# Designing a minibinder for a Vibrio YhcH/YjgK/YiaL family protein

The target is a YhcH/YjgK/YiaL family protein from Vibrio.

Target sequence: MLFGNVEQLDLIPYASNKLHSIIAEAIALVNENADGKYPLSDDETFVILVSAQTEPREQRMAEIHKKYVDVQIVLQGEECFGYSNRLAAEPSALVELENDLLLIDEVEQENFVDLHANDFVVFFPNQIHRPLCAVNQPQAVRKAIIKIPHHLLTAH

Starting binder: MTARERRRARLLRLLADLQRRLAAYEAAATPEDRKDPYSWNFYMRPNLPARIKRTRRQLAALD

Predicted complex (target, then binder):
């Protein structure tokens, strides 16, 4: 898990140059486009611009994805994310995921991070995360979700 | 009202809200929307079927 701000990428100089360029490309789209799904320059990489409502964390489900590195950027409002640096207890459930999604109820050693405008998190394949938690009270959030095929970030 | 009765009432309201939201997404969906699982399942109707199932389990556990 990485936690940063899109206006302060120099604070994480050891993150991939590919990751930095993809974030910059996605940010260039956000103010000029309505909510929707947009391809990015790299093969199979795309961004989703979405508006949602945050909810009490006890109402949110935790998620696992395998196909993509998941970069989530808060554009307007705020969002709390649960995450864990532990794998799910049932490794066989991670072999193949229907629709690249596994939902889980129990999360070992869950931590929480609050994102404000221009903050981002990066979740890697198999990393447990709980999106759309309220920081304080439920409210509207607009965010960008970048899906990056894992091989694009590990090729170098 | 007891604590159990308050929890049941909250879960029933949540279930109704989730079902209404899912029905709205399903009614608005085009055939093109349904062909893209990364758009349709994640962002057009984000986890609503699974949350409904979980809420029904939580209600059943109160009986």
């Amino acid at each position: 898990m990485l936690f940063g701000n899109v206006e302060q990428l120099d604070l994480i100089p050891y993150a991939s140059n590919k990751l930095h360029s993809i974030i910059a490309e996605a940010i260039a789209l956000v103010n000029e486009n309505a909510d929707g799904k947009y391809p990015l320059s790299d093969d199979e990489t795309f961004v989703i611009l979405v508006s949602a409502q945050t909810e009490p964390r006890e109402q949110r489900m935790a998620e696992i994805h395998k196909k993509y590195v998941d970069v989530q950027i808060v554009l307007q409002g705020e969002e709390c994310f649960g995450y864990s640096n532990r794998l799910a207890a049932e490794p066989s459930a991670l072999v193949e995921l229907e629709n690249d999604l596994l939902l889980i109820d129990e999360v070992e050693q869950e931590n929480f991070v609050d994102l404000h405008a221009n903050d981002f998190v990066v979740f890697f394949p198999n990393q447990i995360h709980r999106p759309l938690c309220a920081v304080n009270q439920p409210q509207a959030v607009r965010k960008a979700i970048i899906k990056i095929p894992h091989h694009l970030l590990t090729a170098h | 009202m007891t604590a159990r009765e308050r929890r049941r009432a909250r879960l029933l309201r949540l279930l109704a809200d989730l079902q209404r939201r899912l029905a709205a997404y399903e009614a608005a969906a085009t055939p093109e929307d349904r062909k893209d699982p990364y758009s349709w399942n994640f962002y057009m109707r984000p986890n609503l079927p699974a949350r409904i199932k979980r809420t029904r389990r939580q209600l059943a556990a109160l009986d």

All structures and outcomes here come from computation, and none has been measured.

## The loop and flanking helices

The first mutant combines D17R, Y38Q and N47V, and predicted binding improves. The binder shifts its pose. Where Asp17 had no steady partner, Arg17 forms a salt bridge with target Glu55 and a hydrogen bond to Gln59. In the loop, Tyr38 lay against target Phe46, Tyr68 and Asp100, whereas Gln38 rests on Lys37 and Phe46. Val47 only grazes target Leu101 and Leu103, the latter previously Asn47's partner. Binder Trp40 and Tyr43 also gain contacts, with target Val50 and Glu63 respectively. The substitutions share the credit, and this becomes the working design.

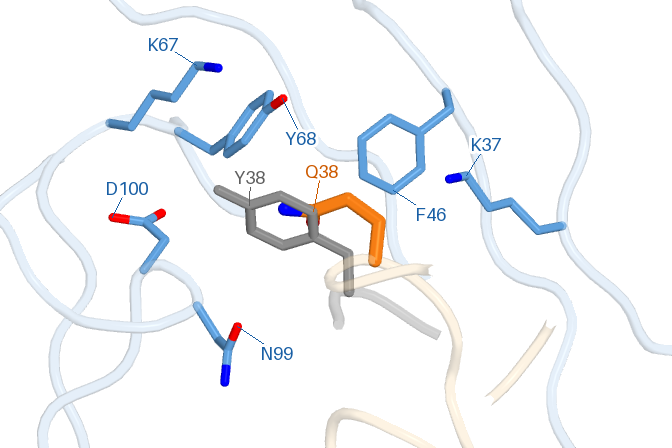
Y38Q near target Lys37, Phe46 and Tyr68, with the old side chain gray, the new one orange and target residues blue. The close-ups each come from a single predicted structure, whose polar contacts are dashed; the discussion ignores those that don't recur across predictions.

Binding strength for the L14I, R51A, R54P mutant is predicted to be far lower than for the working design, and no reliable pose emerges. Leu14 lay against target Gln59, while Arg51 and Arg54 paired with target Glu55 and Asp105 and hydrogen-bonded to nearby backbone. Alanine and proline can replace neither arginine's reach nor its charge, and proline may also distort helix 3.

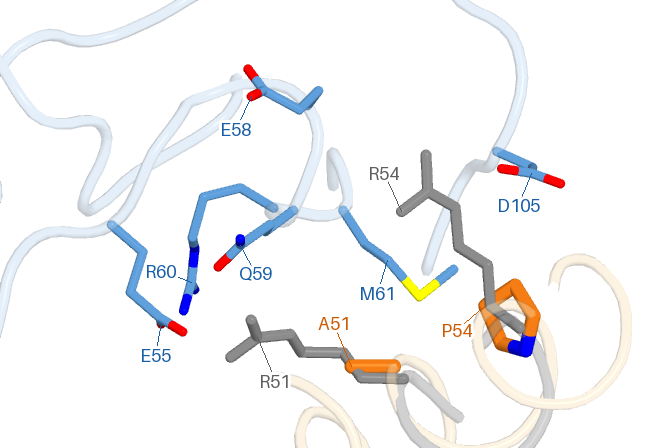
R51A and R54P overlaid on the earlier pose, near target Glu55, Met61 and Asp105.

With L14F, R17M and A50G, the binder is expected to bind much less avidly, and cannot be placed with confidence. Methionine cannot keep Arg17's salt bridge to target Glu55. Phenylalanine might crowd target Gln59, and glycine might loosen helix 3, so the cause stays open.

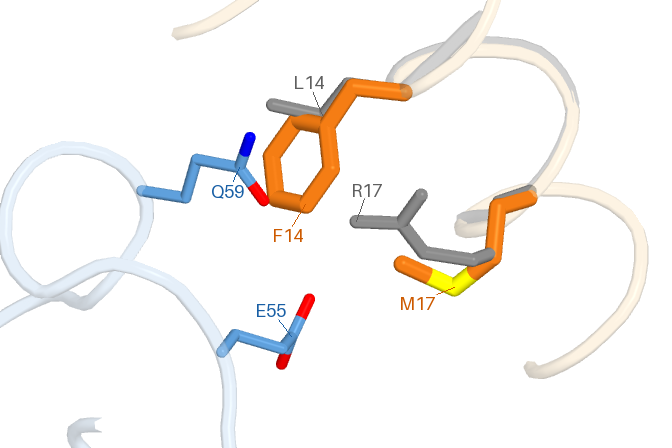
L14F and R17M overlaid on the earlier pose, near target Glu55 and Gln59.

The Q38H, Y43P, R51L mutant engages the target far less strongly in the prediction, without a dependable pose. Proline removes the hydroxyl that Tyr43 offered target Glu63, and leucine removes the charge that Arg51 offered Glu55. Either loss could mask the effect of His38.

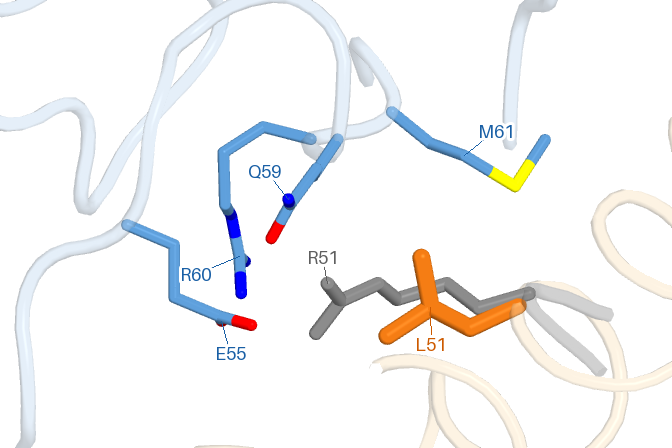
R51L overlaid on the earlier pose, near target Glu55, Gln59 and Met61.

Built from the working design, the D36S, P46F, R57L mutant is predicted to be much the weaker binder. Its placement is uncertain. Asp36 paired with target Lys37 and Arg57 with target Asp105, and both replacements are uncharged. Phenylalanine also adds bulk where Pro46 only brushed the target's leucines.

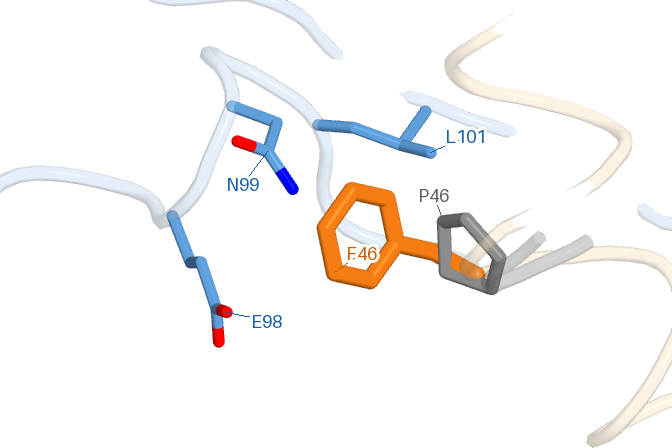
P46F overlaid on the earlier pose, near target Asn99 and Leu101.

## Helix 3 and its surroundings

Predicted affinity for the Y43T mutant goes down. Tyr43 hydrogen-bonds to target Glu63 and lies against it and Leu101, while Thr43 makes no lasting contact. Threonine has a hydroxyl too, but probably holds it too close to the backbone to reach the glutamate.

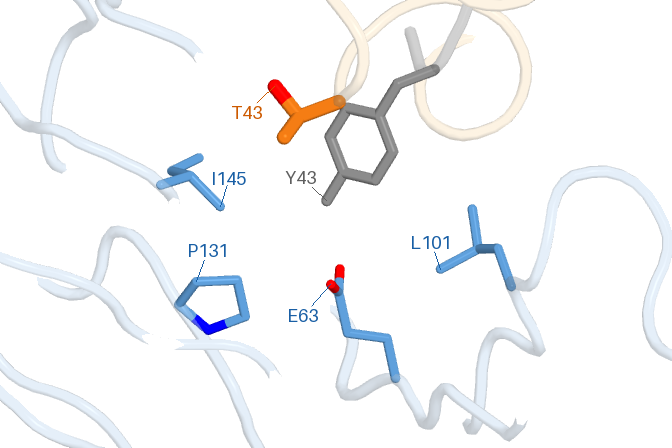
Y43T near target Glu63 and Leu101.

For R21M, K35R and S39T together, computed binding improves, and the mutant becomes the working design. Arg21 paired with target Glu55 but also sat near the positive Arg60; Met21 has no steady partner. Positions 35 and 39 make no stable target contact before or after. Relief of charge repulsion is plausible, with binder Arg17 still serving Glu55, but no substitution is tested alone.

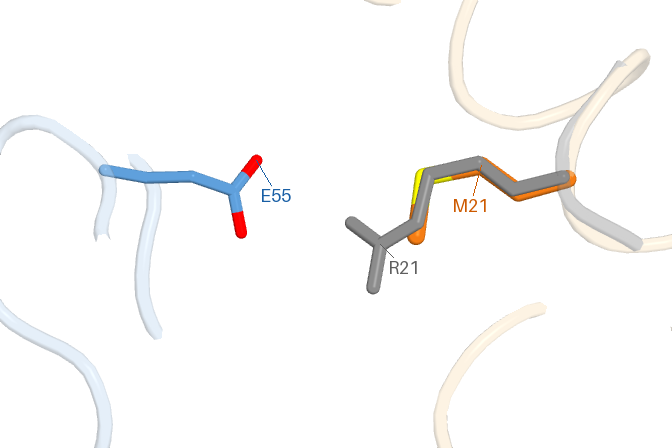
R21M near target Glu55.

Modelled binding strength for the Q38M, Y43W, A50Q mutant is lower than for the working design. Gln38 by now hydrogen-bonds to target Lys37 and Tyr68, whereas Met38 keeps only the contact with Phe46. Trp43 gives up target Glu63 and Leu101 for His65 and Lys147, and Gln50 settles against Leu103. The new packing apparently fails to repay the lost hydrogen bonds.

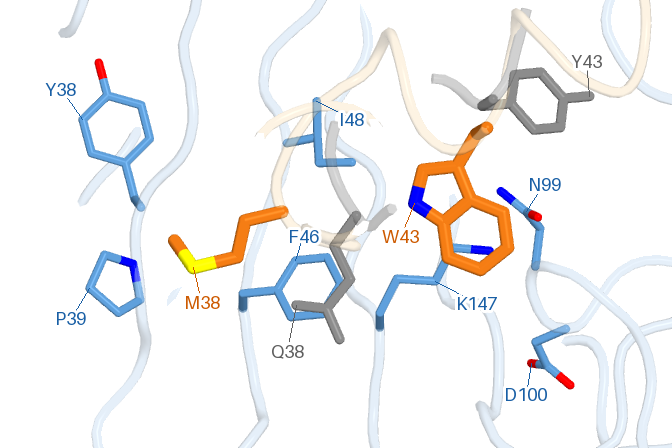
Q38M and Y43W near target Phe46, Ile48 and Lys147.

With R17E, D36I and V47L, the binder is expected to hold the target far less avidly, and no convincing pose is found. Glu17 would face target Glu55 with a like charge, and Ile36 cannot pair with target Lys37. These changes could account for the drop, whatever Leu47 does at Val47's contact with target Leu103.

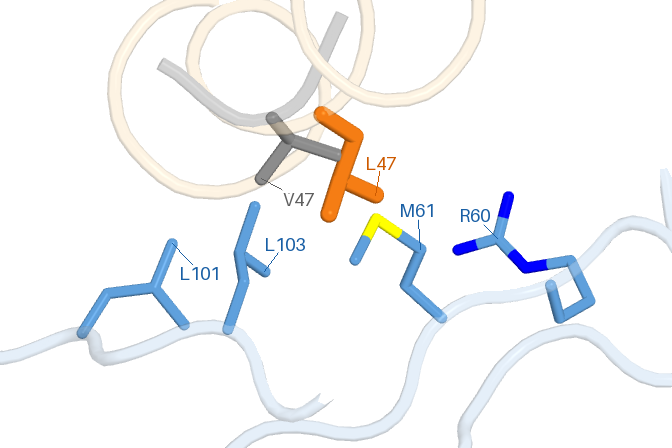
V47L near target Leu101 and Leu103.

The W40L, P46I, R54Q mutant engages the target much less strongly in the model, with no trustworthy pose. Trp40's broad ring covers target Val50, Leu132 and Ile145, a nonpolar patch that leucine may be too small to span. Glutamine also shortens and neutralizes Arg54, which reached the backbone of target Glu58. The part played by Ile46 is unknown.

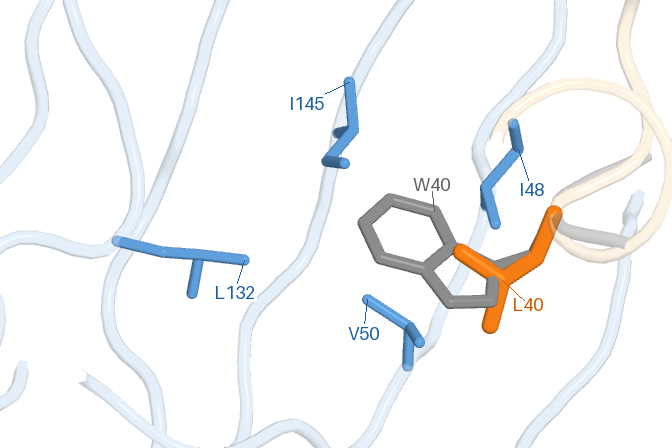
W40L overlaid on the earlier pose, near target Val50, Leu132 and Ile145.

The Y43K, V47I, R54L mutant is predicted to be a far weaker binder than the working design. It adopts a different pose. Lys43 merely skims target Ile48 and Asn99, Ile47 rests on Asn99, Leu101 and Leu103, and Leu54 moves to Val95. The hydrogen bonds from Tyr43 to target Glu63 and from Arg54 to Glu58 are gone, suggesting that they help position the helix.

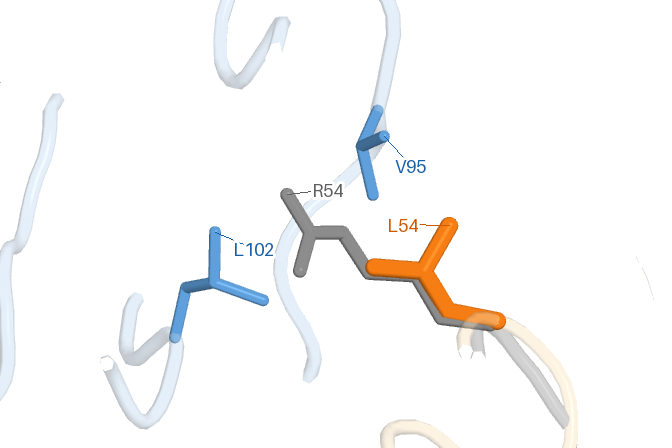
R54L near target Val95 and Leu102, with the old binder overlaid on the new pose.

Predicted affinity for the P46V mutant goes up sharply, and it becomes the working design. Both proline and valine only brush target Leu101 and Leu103, so the contacts do not explain the gain. Valine restores a backbone NH and may let helix 3 sit better. Phenylalanine and isoleucine would restore it too, but their companion substitutions prevent a fair comparison.

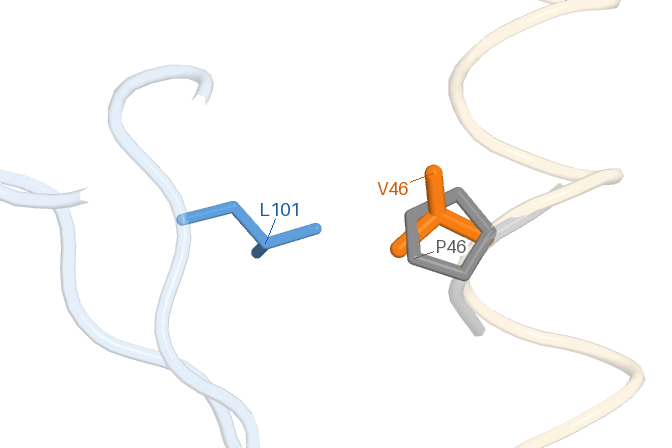
P46V near target Leu101.

## The loop at positions 36 to 38

For P37Y, Q38N and R54E, computed binding deteriorates greatly, leaving the pose unresolved. Pro37 rested on target Asn99, and replacing it may reshape the loop. Asparagine shortens Gln38's reach toward target Lys37 and Tyr68. Glu54 would put a negative charge beside target Asp105, Arg54's salt-bridge partner in the working design.

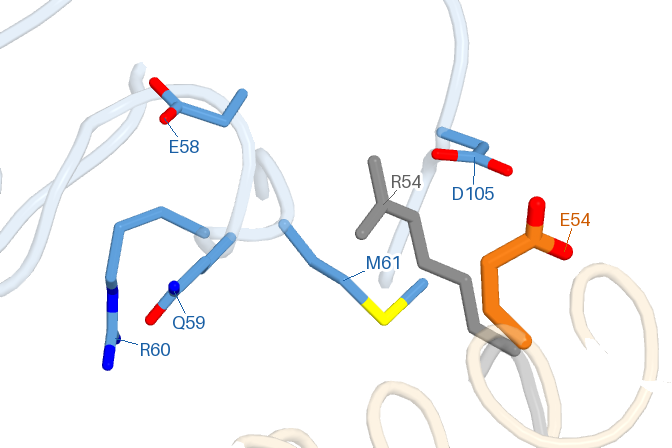
R54E overlaid on the earlier pose, near target Glu58, Met61 and Asp105.

Predicted binding strength for the Q38Y mutant is about level with the working design, which is kept. The restored tyrosine gives up glutamine's hydrogen bonds to target Lys37 and Tyr68, but lies against Phe46, Tyr68 and Asp100 and hydrogen-bonds to Asp100. The trade appears even, which cautions against crediting Y38Q for the first mutant's gain.

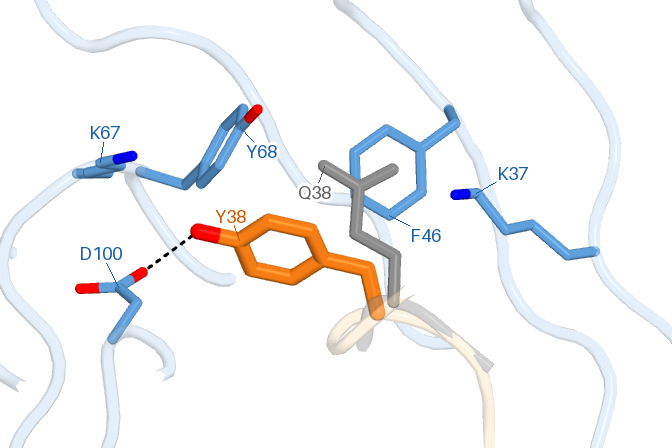
Q38Y near target Lys37, Phe46, Tyr68 and Asp100.

With D36L, the binder is expected to bind far less avidly, and loses its well-defined pose. Leucine is close to aspartate in size but cannot form the salt bridge with target Lys37. This lone substitution points to a need for the carboxylate, consistent with the mutants carrying Ser36 and Ile36.

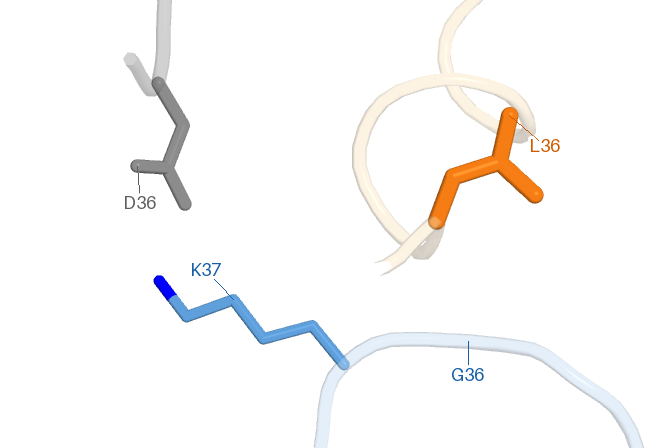
D36L overlaid on the earlier pose, near target Gly36 and Lys37.

The Q38I mutant engages the target far less strongly in the prediction, and no credible pose results. Isoleucine's side chain cannot hydrogen-bond to target Lys37 or Tyr68, and its branching may strain the loop. Taken with the methionine, asparagine, histidine and tyrosine mutants, this suggests that the site suits a polar group with enough reach.

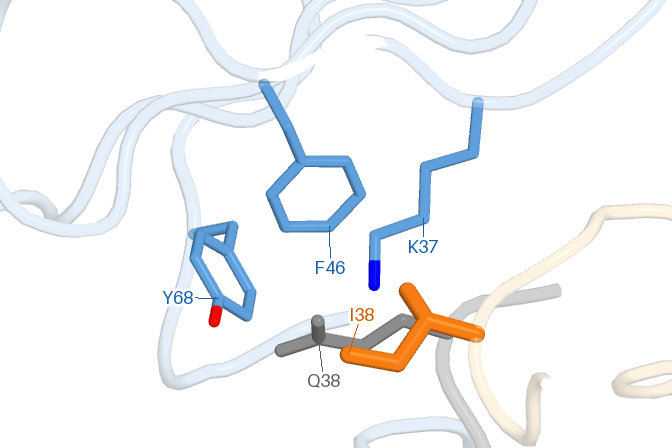
Q38I near target Lys37, Phe46 and Tyr68.

## What the target wants

The best design carries D17R, R21M, K35R, Y38Q, S39T, P46V and N47V. It is predicted to bind far better than the starting binder, with a confidently modelled interface.

Final binder: MTARERRRARLLRLLARLQRMLAAYEAAATPEDRRDPQTWNFYMRVVLPARIKRTRRQLAALD

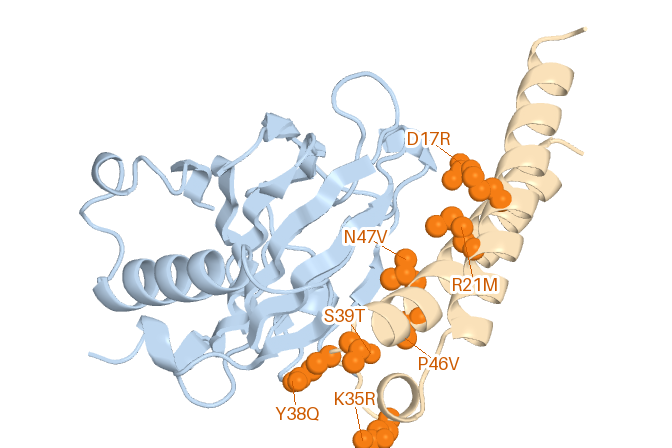
The final complex, target pale blue and binder pale orange, with side chains that differ from the start as orange spheres.

Single substitutions give the firmest guidance. The predictions favor binder Asp36 opposite target Lys37, glutamine or tyrosine at 38 beside target Phe46 and Tyr68, and Tyr43 reaching target Glu63. At binder position 46 they strongly prefer valine to proline.

Combined substitutions suggest the rest. The predictions favor keeping Trp40 on the target's Val50, Leu132 and Ile145 patch, with Val47 against Leu103. They also favor arginines at 17 and 51 for target Glu55, and at 54 for Asp105 and the Glu58 backbone, although a further arginine at 21 appears dispensable. They disfavor nonpolar residues at 36 and 38, a short side chain at 43, new prolines in helix 3, and acidic residues facing target Glu55 or Asp105.